Q: The target is universal stress protein UspA from a Clostridiales bacterium.

Target sequence: MGKSHNVLICVTRQRSCERLIRVGYERSKLSGGKPYVIHVAPIGENFLGNPKEGEALDYLFDISKQVGAEMTVLRSDEVVEVLSSFSEKHGIGIMVLGEPPKSQHKSNIIERLKRKLKDVEFIVVPA

Starting binder sequence: QKEFNEKLDKLLRKFATELLEFVDKNFPDDILLEISFSTENDFYFALDYKGDKFSLSIKDADNYTWEKFPPNKKLAKKIIEKFQKFLKKVKQ

Backbone model:
């Protein structure tokens, strides 16, 4: 059984970041693991959907620091592979994600992650 | 120490933003850019260009590490220049 209780908080939009980080931080306190904040931006898209990417980066620094989380920002179109690799590297046992918009449900990112990371607990936070 | 750490944090954030903009402008489609910060002001920057990885870790002005040669000589030169400017500001 996985012994690591590290929590990976996967943020996509600035509006939802605080809610996702609150859920993940509270879970990291219960599990005794370290919280991590990660944002994977598709190539060609702005961080957190914010055209002022410097502001987005500063925002992520601030909210991650508030909960003692290591913060990582990546550009990649291979979200499942990036999150899976990061989870294995950092011993992630719990992954917190926002529920995708209905228009994006067909990508099945969460289901693909569950298939790849069978020892990881998933917490999907409703919109 | 607290005042110095706040100055370093501000300058690291500025350096990270400038580096992000440089990479986005010059290598938009071929580079996996990773930027991470720890809770102790450890900054980590990594580029993975077609399998060649280049990274820079910064704890403070006197404690930093470069790993592996940059995948693009022009890119490496510009990043080193930006880092040297950052060091000068930190030491002022």

A: Every structure and outcome here is a computed prediction, with no experimental check.

Q: Compared with the starting design, does the binder's F37I variant have improved predicted binding?

A: Yes, predicted binding improves, and this becomes the working design. Position 37 lies in the binder's first strand. Phenylalanine packs against target F61 and M71; isoleucine gives up the M71 packing but keeps F61 and the backbone hydrogen bond to M71. Binder D9 and R13 also gain packing against target K65 and D62, respectively. A smaller aliphatic side chain may let the surfaces settle together better.

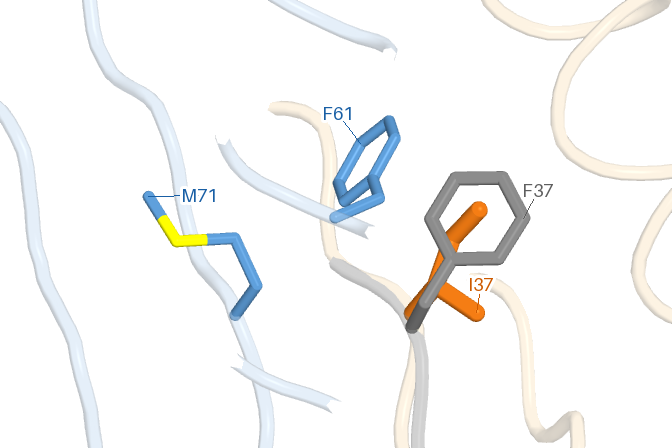
F37I beside target F61 and M71, with the old side chain in gray, the new one in orange and target residues in blue. Here and below, any dashes link polar atoms that lie close in one sampled model; some don't hold up in repeat predictions, and the text doesn't count them.

Q: Does A16L, in the binder's first helix, improve predicted binding?

A: No, it makes predicted binding worse. Alanine only grazes target L57 and F61, whereas leucine rests against F61. However, binder R13 loses its packing with target D62, and binder I35 with target V73. The added bulk may displace its neighbors, so alanine stays.

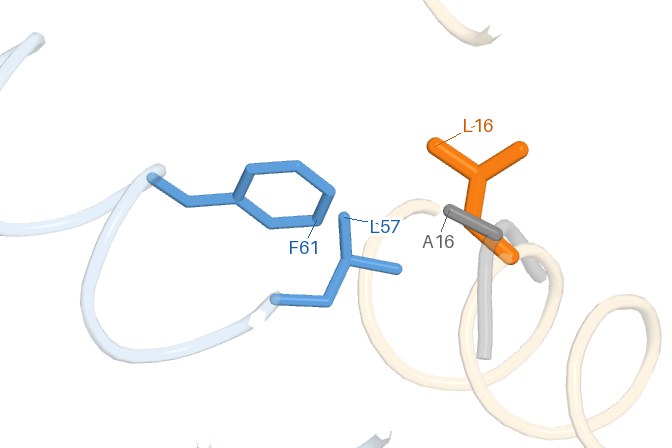
A16L with target L57 and F61.

Q: True or false: the variant with D9E and S36G is predicted to bind less tightly than the working design.

A: True, far less tightly, and both are dropped. Beforehand, helix residue D9 forms a salt bridge with target K65, and strand residue S36 packs against and hydrogen-bonds to target T72. The variant has no reliable predicted placement on the target. Glycine removes the hydroxyl and tends to destabilize strands, while glutamate lengthens the acidic side chain, but their effects cannot be separated.

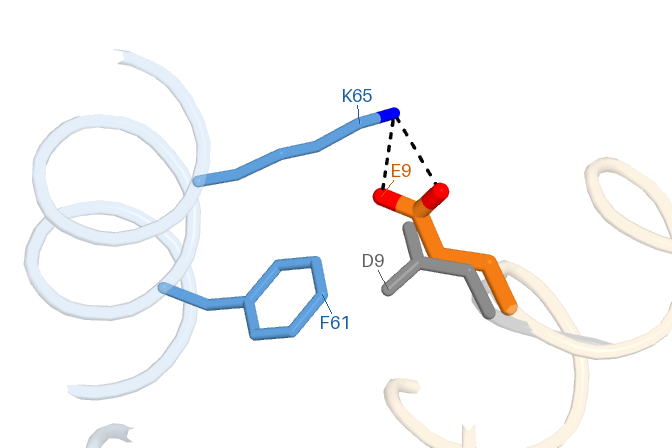
D9E with target F61 and K65.

Q: If R13K were adopted, would it be worth keeping for predicted binding?

A: No, predicted binding declines, so arginine stays. From the first helix, arginine forms salt bridges with target D58 and D62 and lies against F61. Lysine keeps the D62 bridge and F61 contact but merely packs against D58. Binder D9 shifts its packing from target K65 to F61, and binder L20 and I35 lose target L57 and V73. These wider shifts may matter as much as the missing bridge.

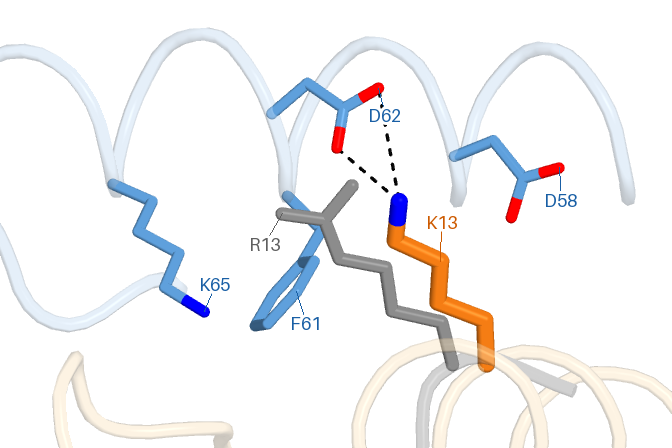
R13K with target D58, F61, D62 and K65.

Q: Against the working design, is the L33K variant expected to bind better?

A: No, expected binding falls sharply, and leucine is retained. This strand leucine packs against target F47 and makes a backbone hydrogen bond with R75. Lysine loses both, only brushing target V73, L74 and R75. Binder D30 gains contact with target I43, but binder S36 loses its hydrogen bond to T72, and I35 its packing on V73. Replacing a hydrophobic side chain with a charged one seems to loosen the strand pairing.

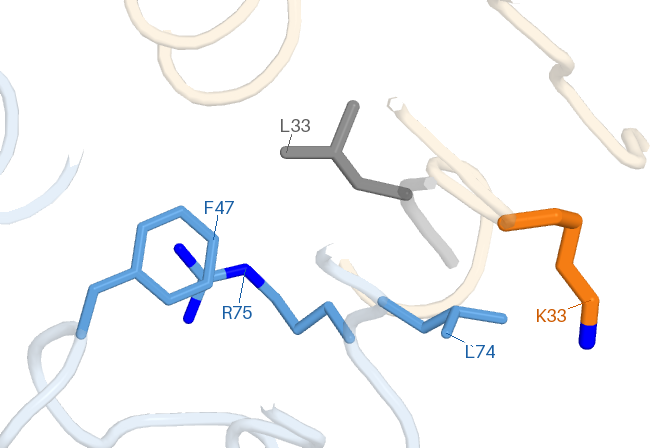
L33K with target F47, L74 and R75.

Q: Does S38Y improve binding in the predictions?

A: No, predicted binding is much worse, so serine stays. Both side chains pack against target E70 from the binder's first strand. With tyrosine, binder D9 and L20 lose packing against target K65 and L57. The ring may be too bulky here, although the local contacts do not explain so large a drop.

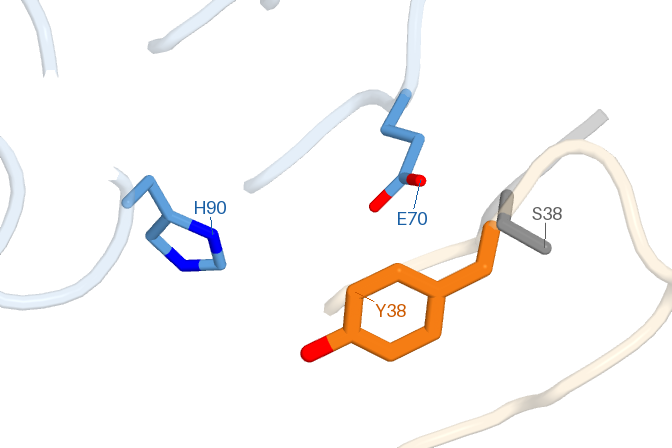
S38Y with target E70 and H90.

Q: True or false: the A16F variant is expected to bind less tightly than the working design.

A: True, expected binding is weaker, and the mutation is set aside. Alanine lightly touches target L57 and F61, and phenylalanine, despite its size, only skims L57. Binder D9, L20 and I35 lose packing with target K65, L57 and V73, respectively. Together with the leucine result, this suggests that position 16 has little room.

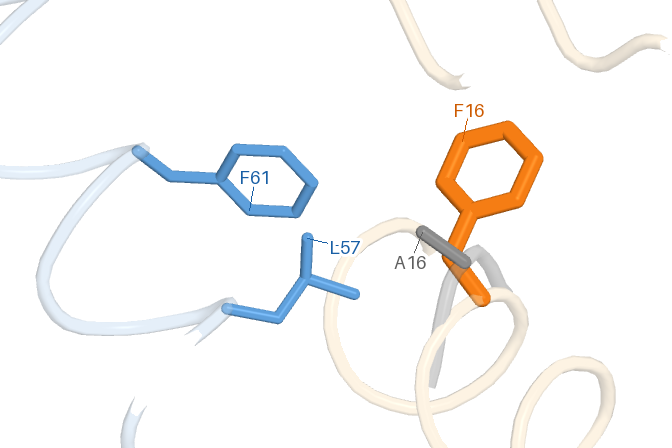
A16F with target L57 and F61.

Q: Would D24H and L33R together be worth keeping for predicted binding?

A: No, predicted binding declines steeply, and neither is kept. Helix residue D24 normally forms a salt bridge with target R75, despite lying near the like-charged E53, while L33 contacts target F47 and pairs with the R75 backbone. With both mutations, no trustworthy arrangement of the complex emerges. Removing an acid and adding a positive charge near R75 could be unfavorable. That fits L33K, but neither mutation is isolated here.

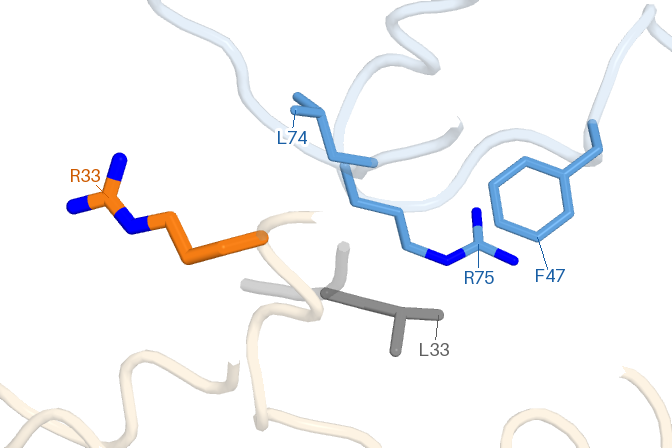
L33R with target F47, L74 and R75.

Q: Compared with the working design, does the I31Y variant show improved predicted binding?

A: Yes, by a large margin, and it becomes the working design. In the binder's first strand, isoleucine hardly reaches target I43 and R75, while tyrosine packs against both. Binder L32 now meets target L74 and V82, and binder L33 packs against R75. The broad ring probably anchors this end of the strand, outweighing packing lost by binder D9, R13 and I35.

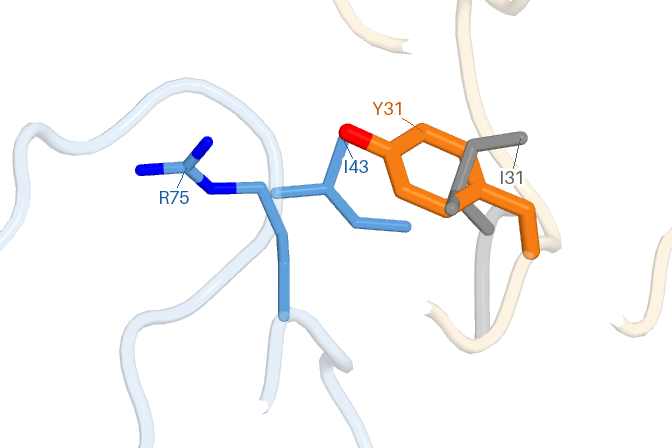
I31Y with target I43 and R75, with the old binder superimposed on the new pose.

Q: Does L20Y improve predicted binding?

A: No, it makes predicted binding worse, and leucine remains. This helix leucine packs against target F47 and E53. Tyrosine keeps those contacts, reaches target L57 and hydrogen-bonds to E53 and R75. The added contacts do not explain the decline; crowding or the cost of burying a hydroxyl might offset them.

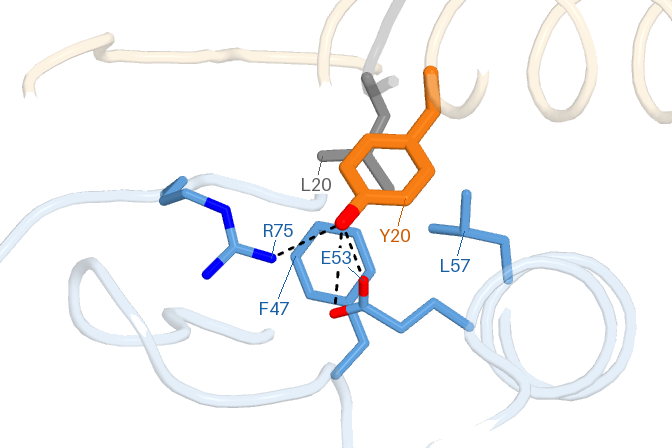
L20Y with target F47, E53, L57 and R75.

Q: True or false: the S36N variant is predicted to bind less tightly than the working design.

A: True, and the predicted loss is large, so serine stays. Serine packs against target E70 and T72 and hydrogen-bonds to T72. Asparagine adds hydrogen bonds to target E70 and the M71 backbone but loses the T72 packing, while binder L20 and L32 lose target E53 and L74. The larger amide may disturb how the strands lie together.

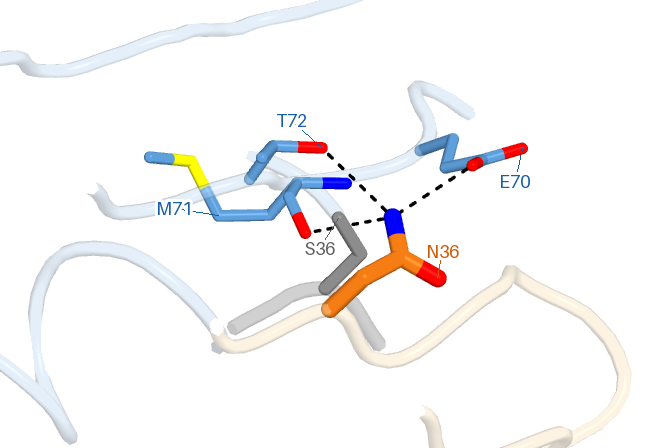
S36N with target E70, M71 and T72.

Q: If D30E were adopted, would it be worth keeping for predicted binding?

A: Not especially; predicted binding barely changes, and aspartate is retained. Position 30 sits in a binder loop, where either acid only grazes target I43. A slightly longer side chain with the same charge apparently finds nothing new to engage.

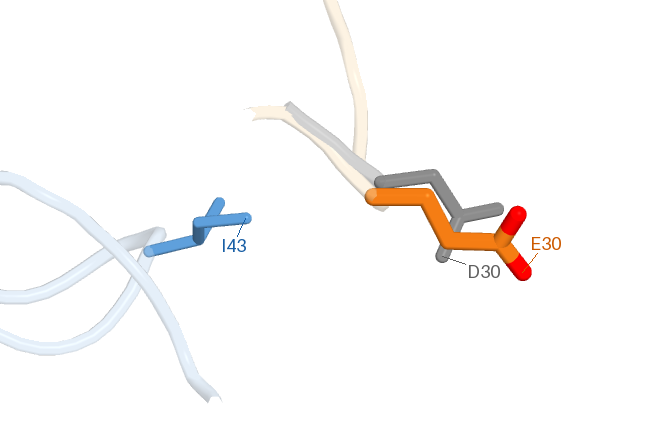
D30E with target I43.

Q: Relative to the working design, is the Y31V variant expected to bind better?

A: No, expected binding declines, so tyrosine stays. Valine scarcely touches target I43 and R75, which the ring packs against. Binder L32 loses target L74 and V82, and binder L33 loses its R75 packing. The first helix gains some contacts, apparently too little to compensate. Valine behaves much like the original isoleucine, suggesting that this position needs reach.

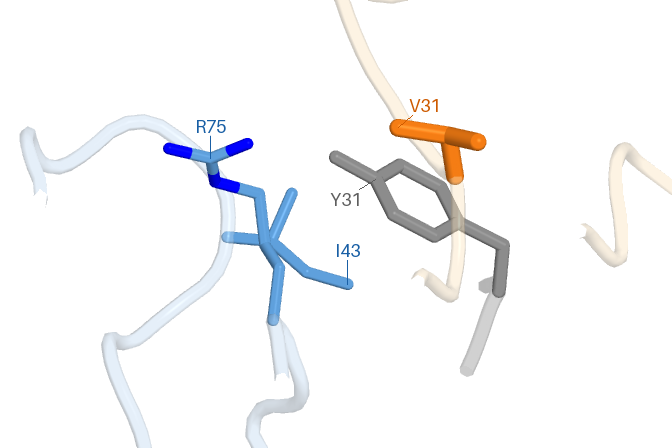
Y31V with target I43 and R75.

Q: Do L20V and I37L together improve predicted binding?

A: Yes, and both enter the working design. Valine at 20 keeps contact with target F47 but gives up E53. Leucine at 37 retains isoleucine's packing on target F61 and backbone hydrogen bond to M71. Binder A16 now rests against F61, perhaps because the helix sits more snugly. Neither mutation can be credited alone.

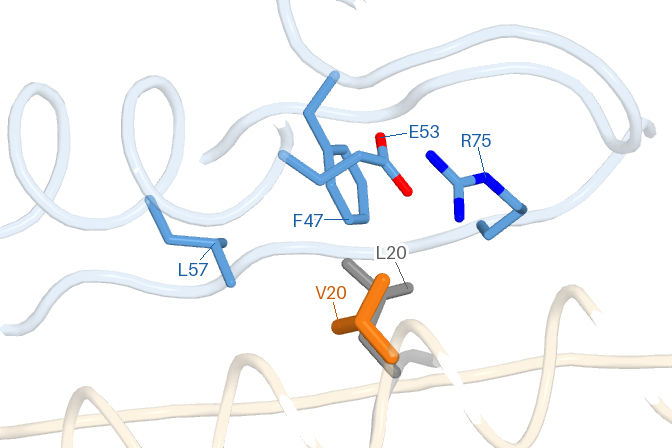
L20V with target F47, E53, L57 and R75.

Q: True or false: the variant with V20F and I35V is expected to bind less tightly than the working design.

A: True, expected binding weakens, and both are dropped. Phenylalanine at 20 extends beyond target F47 to V73 and R75, while strand position 35 keeps its backbone hydrogen bond to target V73. Some contacts appear elsewhere, but binder T17, L33 and S38 lose packing with target G54, R75 and E70. Crowding at 20 would fit the tyrosine result, although I35V could also be responsible.

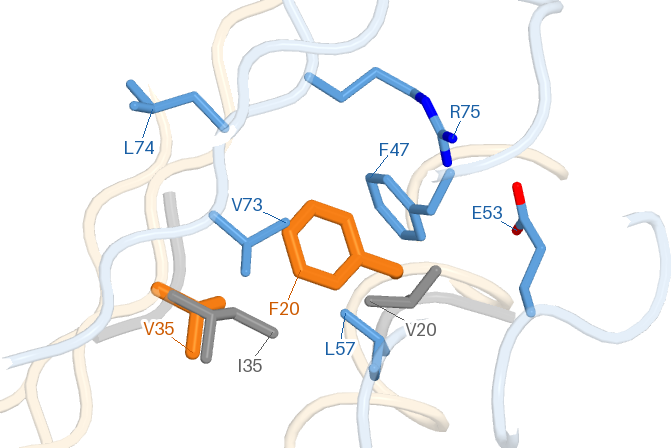
V20F and I35V with target F47, E53, L57, V73, L74 and R75.

Q: Would R13H be worth keeping for predicted binding?

A: Not especially; predicted binding is about the same, so arginine remains. Histidine gives up the salt bridges to target D58 and D62, but hydrogen-bonds to D58 and still packs against F61. It also removes a like-charge approach to target K65, and binder N41 gains a hydrogen bond to that lysine. These gains and losses may cancel.

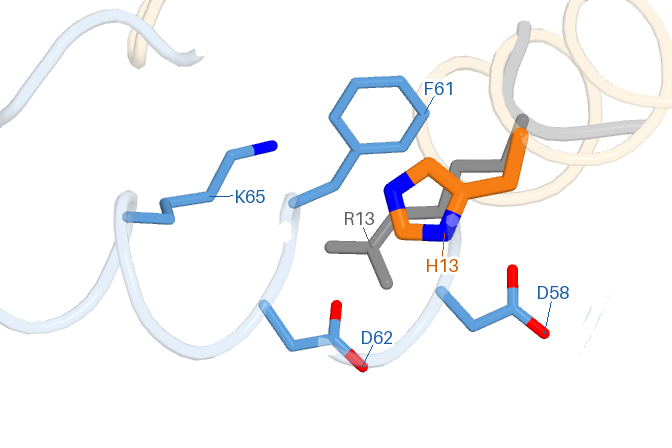
R13H with target D58, F61, D62 and K65.

Q: Compared with the current working design, does R13K give improved predicted binding?

A: No, predicted binding is on a par, and it is not adopted. Lysine keeps the contact with target F61 and the bridge to D62, losing both the D58 bridge and the unfavorable closeness to K65. Binder V20 gains packing with target L57. The same mutation is detrimental in the earlier design, so its effect seems to depend on the surrounding residues.

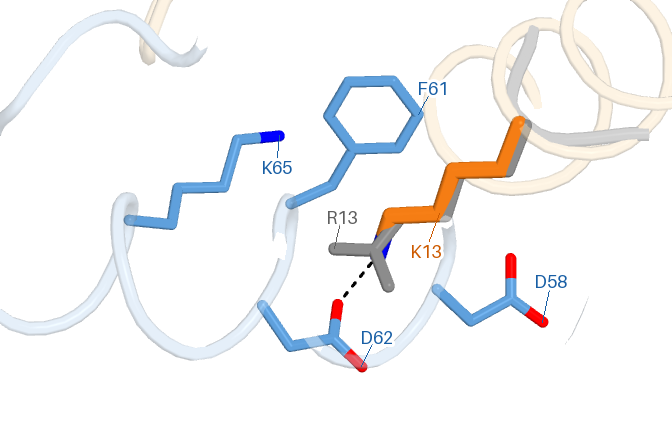
R13K with target D58, F61, D62 and K65.

Q: Does L37W improve binding in the predictions?

A: No, predicted binding gets worse, and leucine stays. Tryptophan keeps the backbone hydrogen bond to target M71 and extends the packing from F61 to M71 and V73. However, binder L32 and S36 lose packing with target L74 and E70. Like the original phenylalanine, a large ring here may keep the strand from seating well.

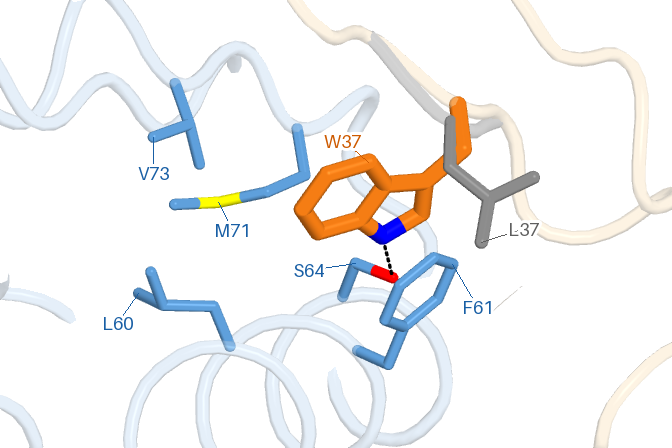
L37W with target L60, F61, S64, M71 and V73.

Q: True or false: the S38E variant is predicted to bind less tightly than the working design.

A: True, much less tightly, so serine is kept. Serine packs against target E70, whereas glutamate makes no consistent target contact. Binder Y31 gains a hydrogen bond to target R75 but loses I43, and binder L32 and L33 lose packing with L74 and R75. Repulsion from E70 is plausible, but uncharged tyrosine also fares badly, so size may matter too.

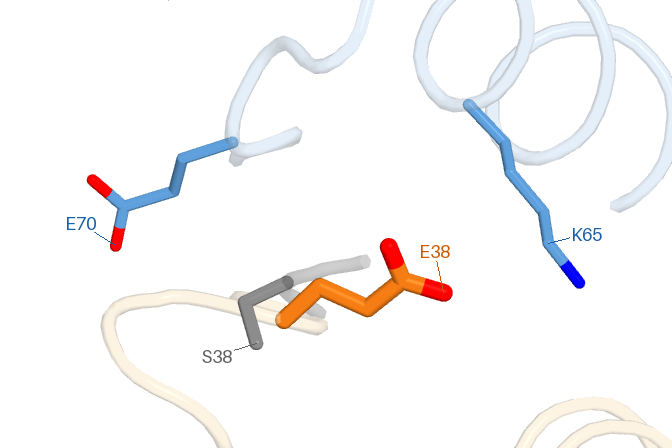
S38E with target K65 and E70.

Q: Which design is best overall?

A: The one with L20V, I31Y and F37L relative to the start. It is predicted to bind far better than the starting design, with a confidently modelled interface.

Final binder sequence: QKEFNEKLDKLLRKFATELVEFVDKNFPDDYLLEISLSTENDFYFALDYKGDKFSLSIKDADNYTWEKFPPNKKLAKKIIEKFQKFLKKVKQ

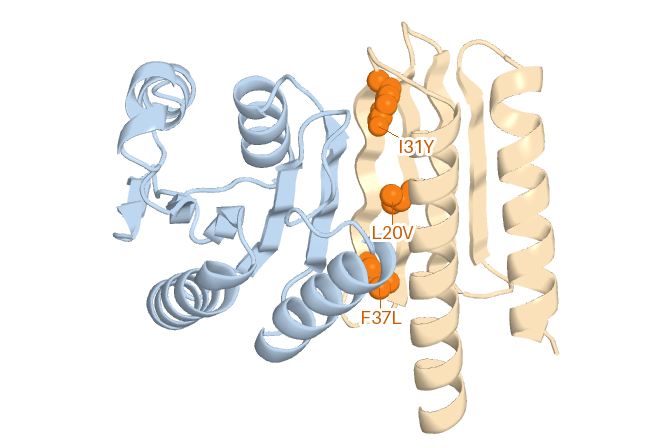
The final complex, with the target in pale blue, the binder in pale orange and side chains that differ from the start as orange spheres.

Q: What does this target want from a binder?

A: The predictions favor a strand whose backbone pairs with target R75, V73 and M71 through binder positions 33, 35 and 37. Along it, they favor tyrosine at 31 against target I43 and R75, hydrophobic leucine at 33, and a medium aliphatic side chain at 37 against F61. Small serines suit 36 and 38, facing target T72 and E70.

On the neighboring helix, they favor alanine at 16 against target F61 and a modest aliphatic residue at 20 against F47. Binder D9 and D24 form salt bridges with target K65 and R75, though neither is tested alone. Arginine at 13 complements target D58 and D62, with histidine or lysine about as good in the final design.

The predictions argue against bulk at 16, aromatic rings at 20 and 37, short branched residues at 31, positive charge at 33 and larger replacements for the serines at 36 and 38. Extra contacts at a single position often come with weaker predicted binding, so a side chain should be judged by how the whole interface fits around it.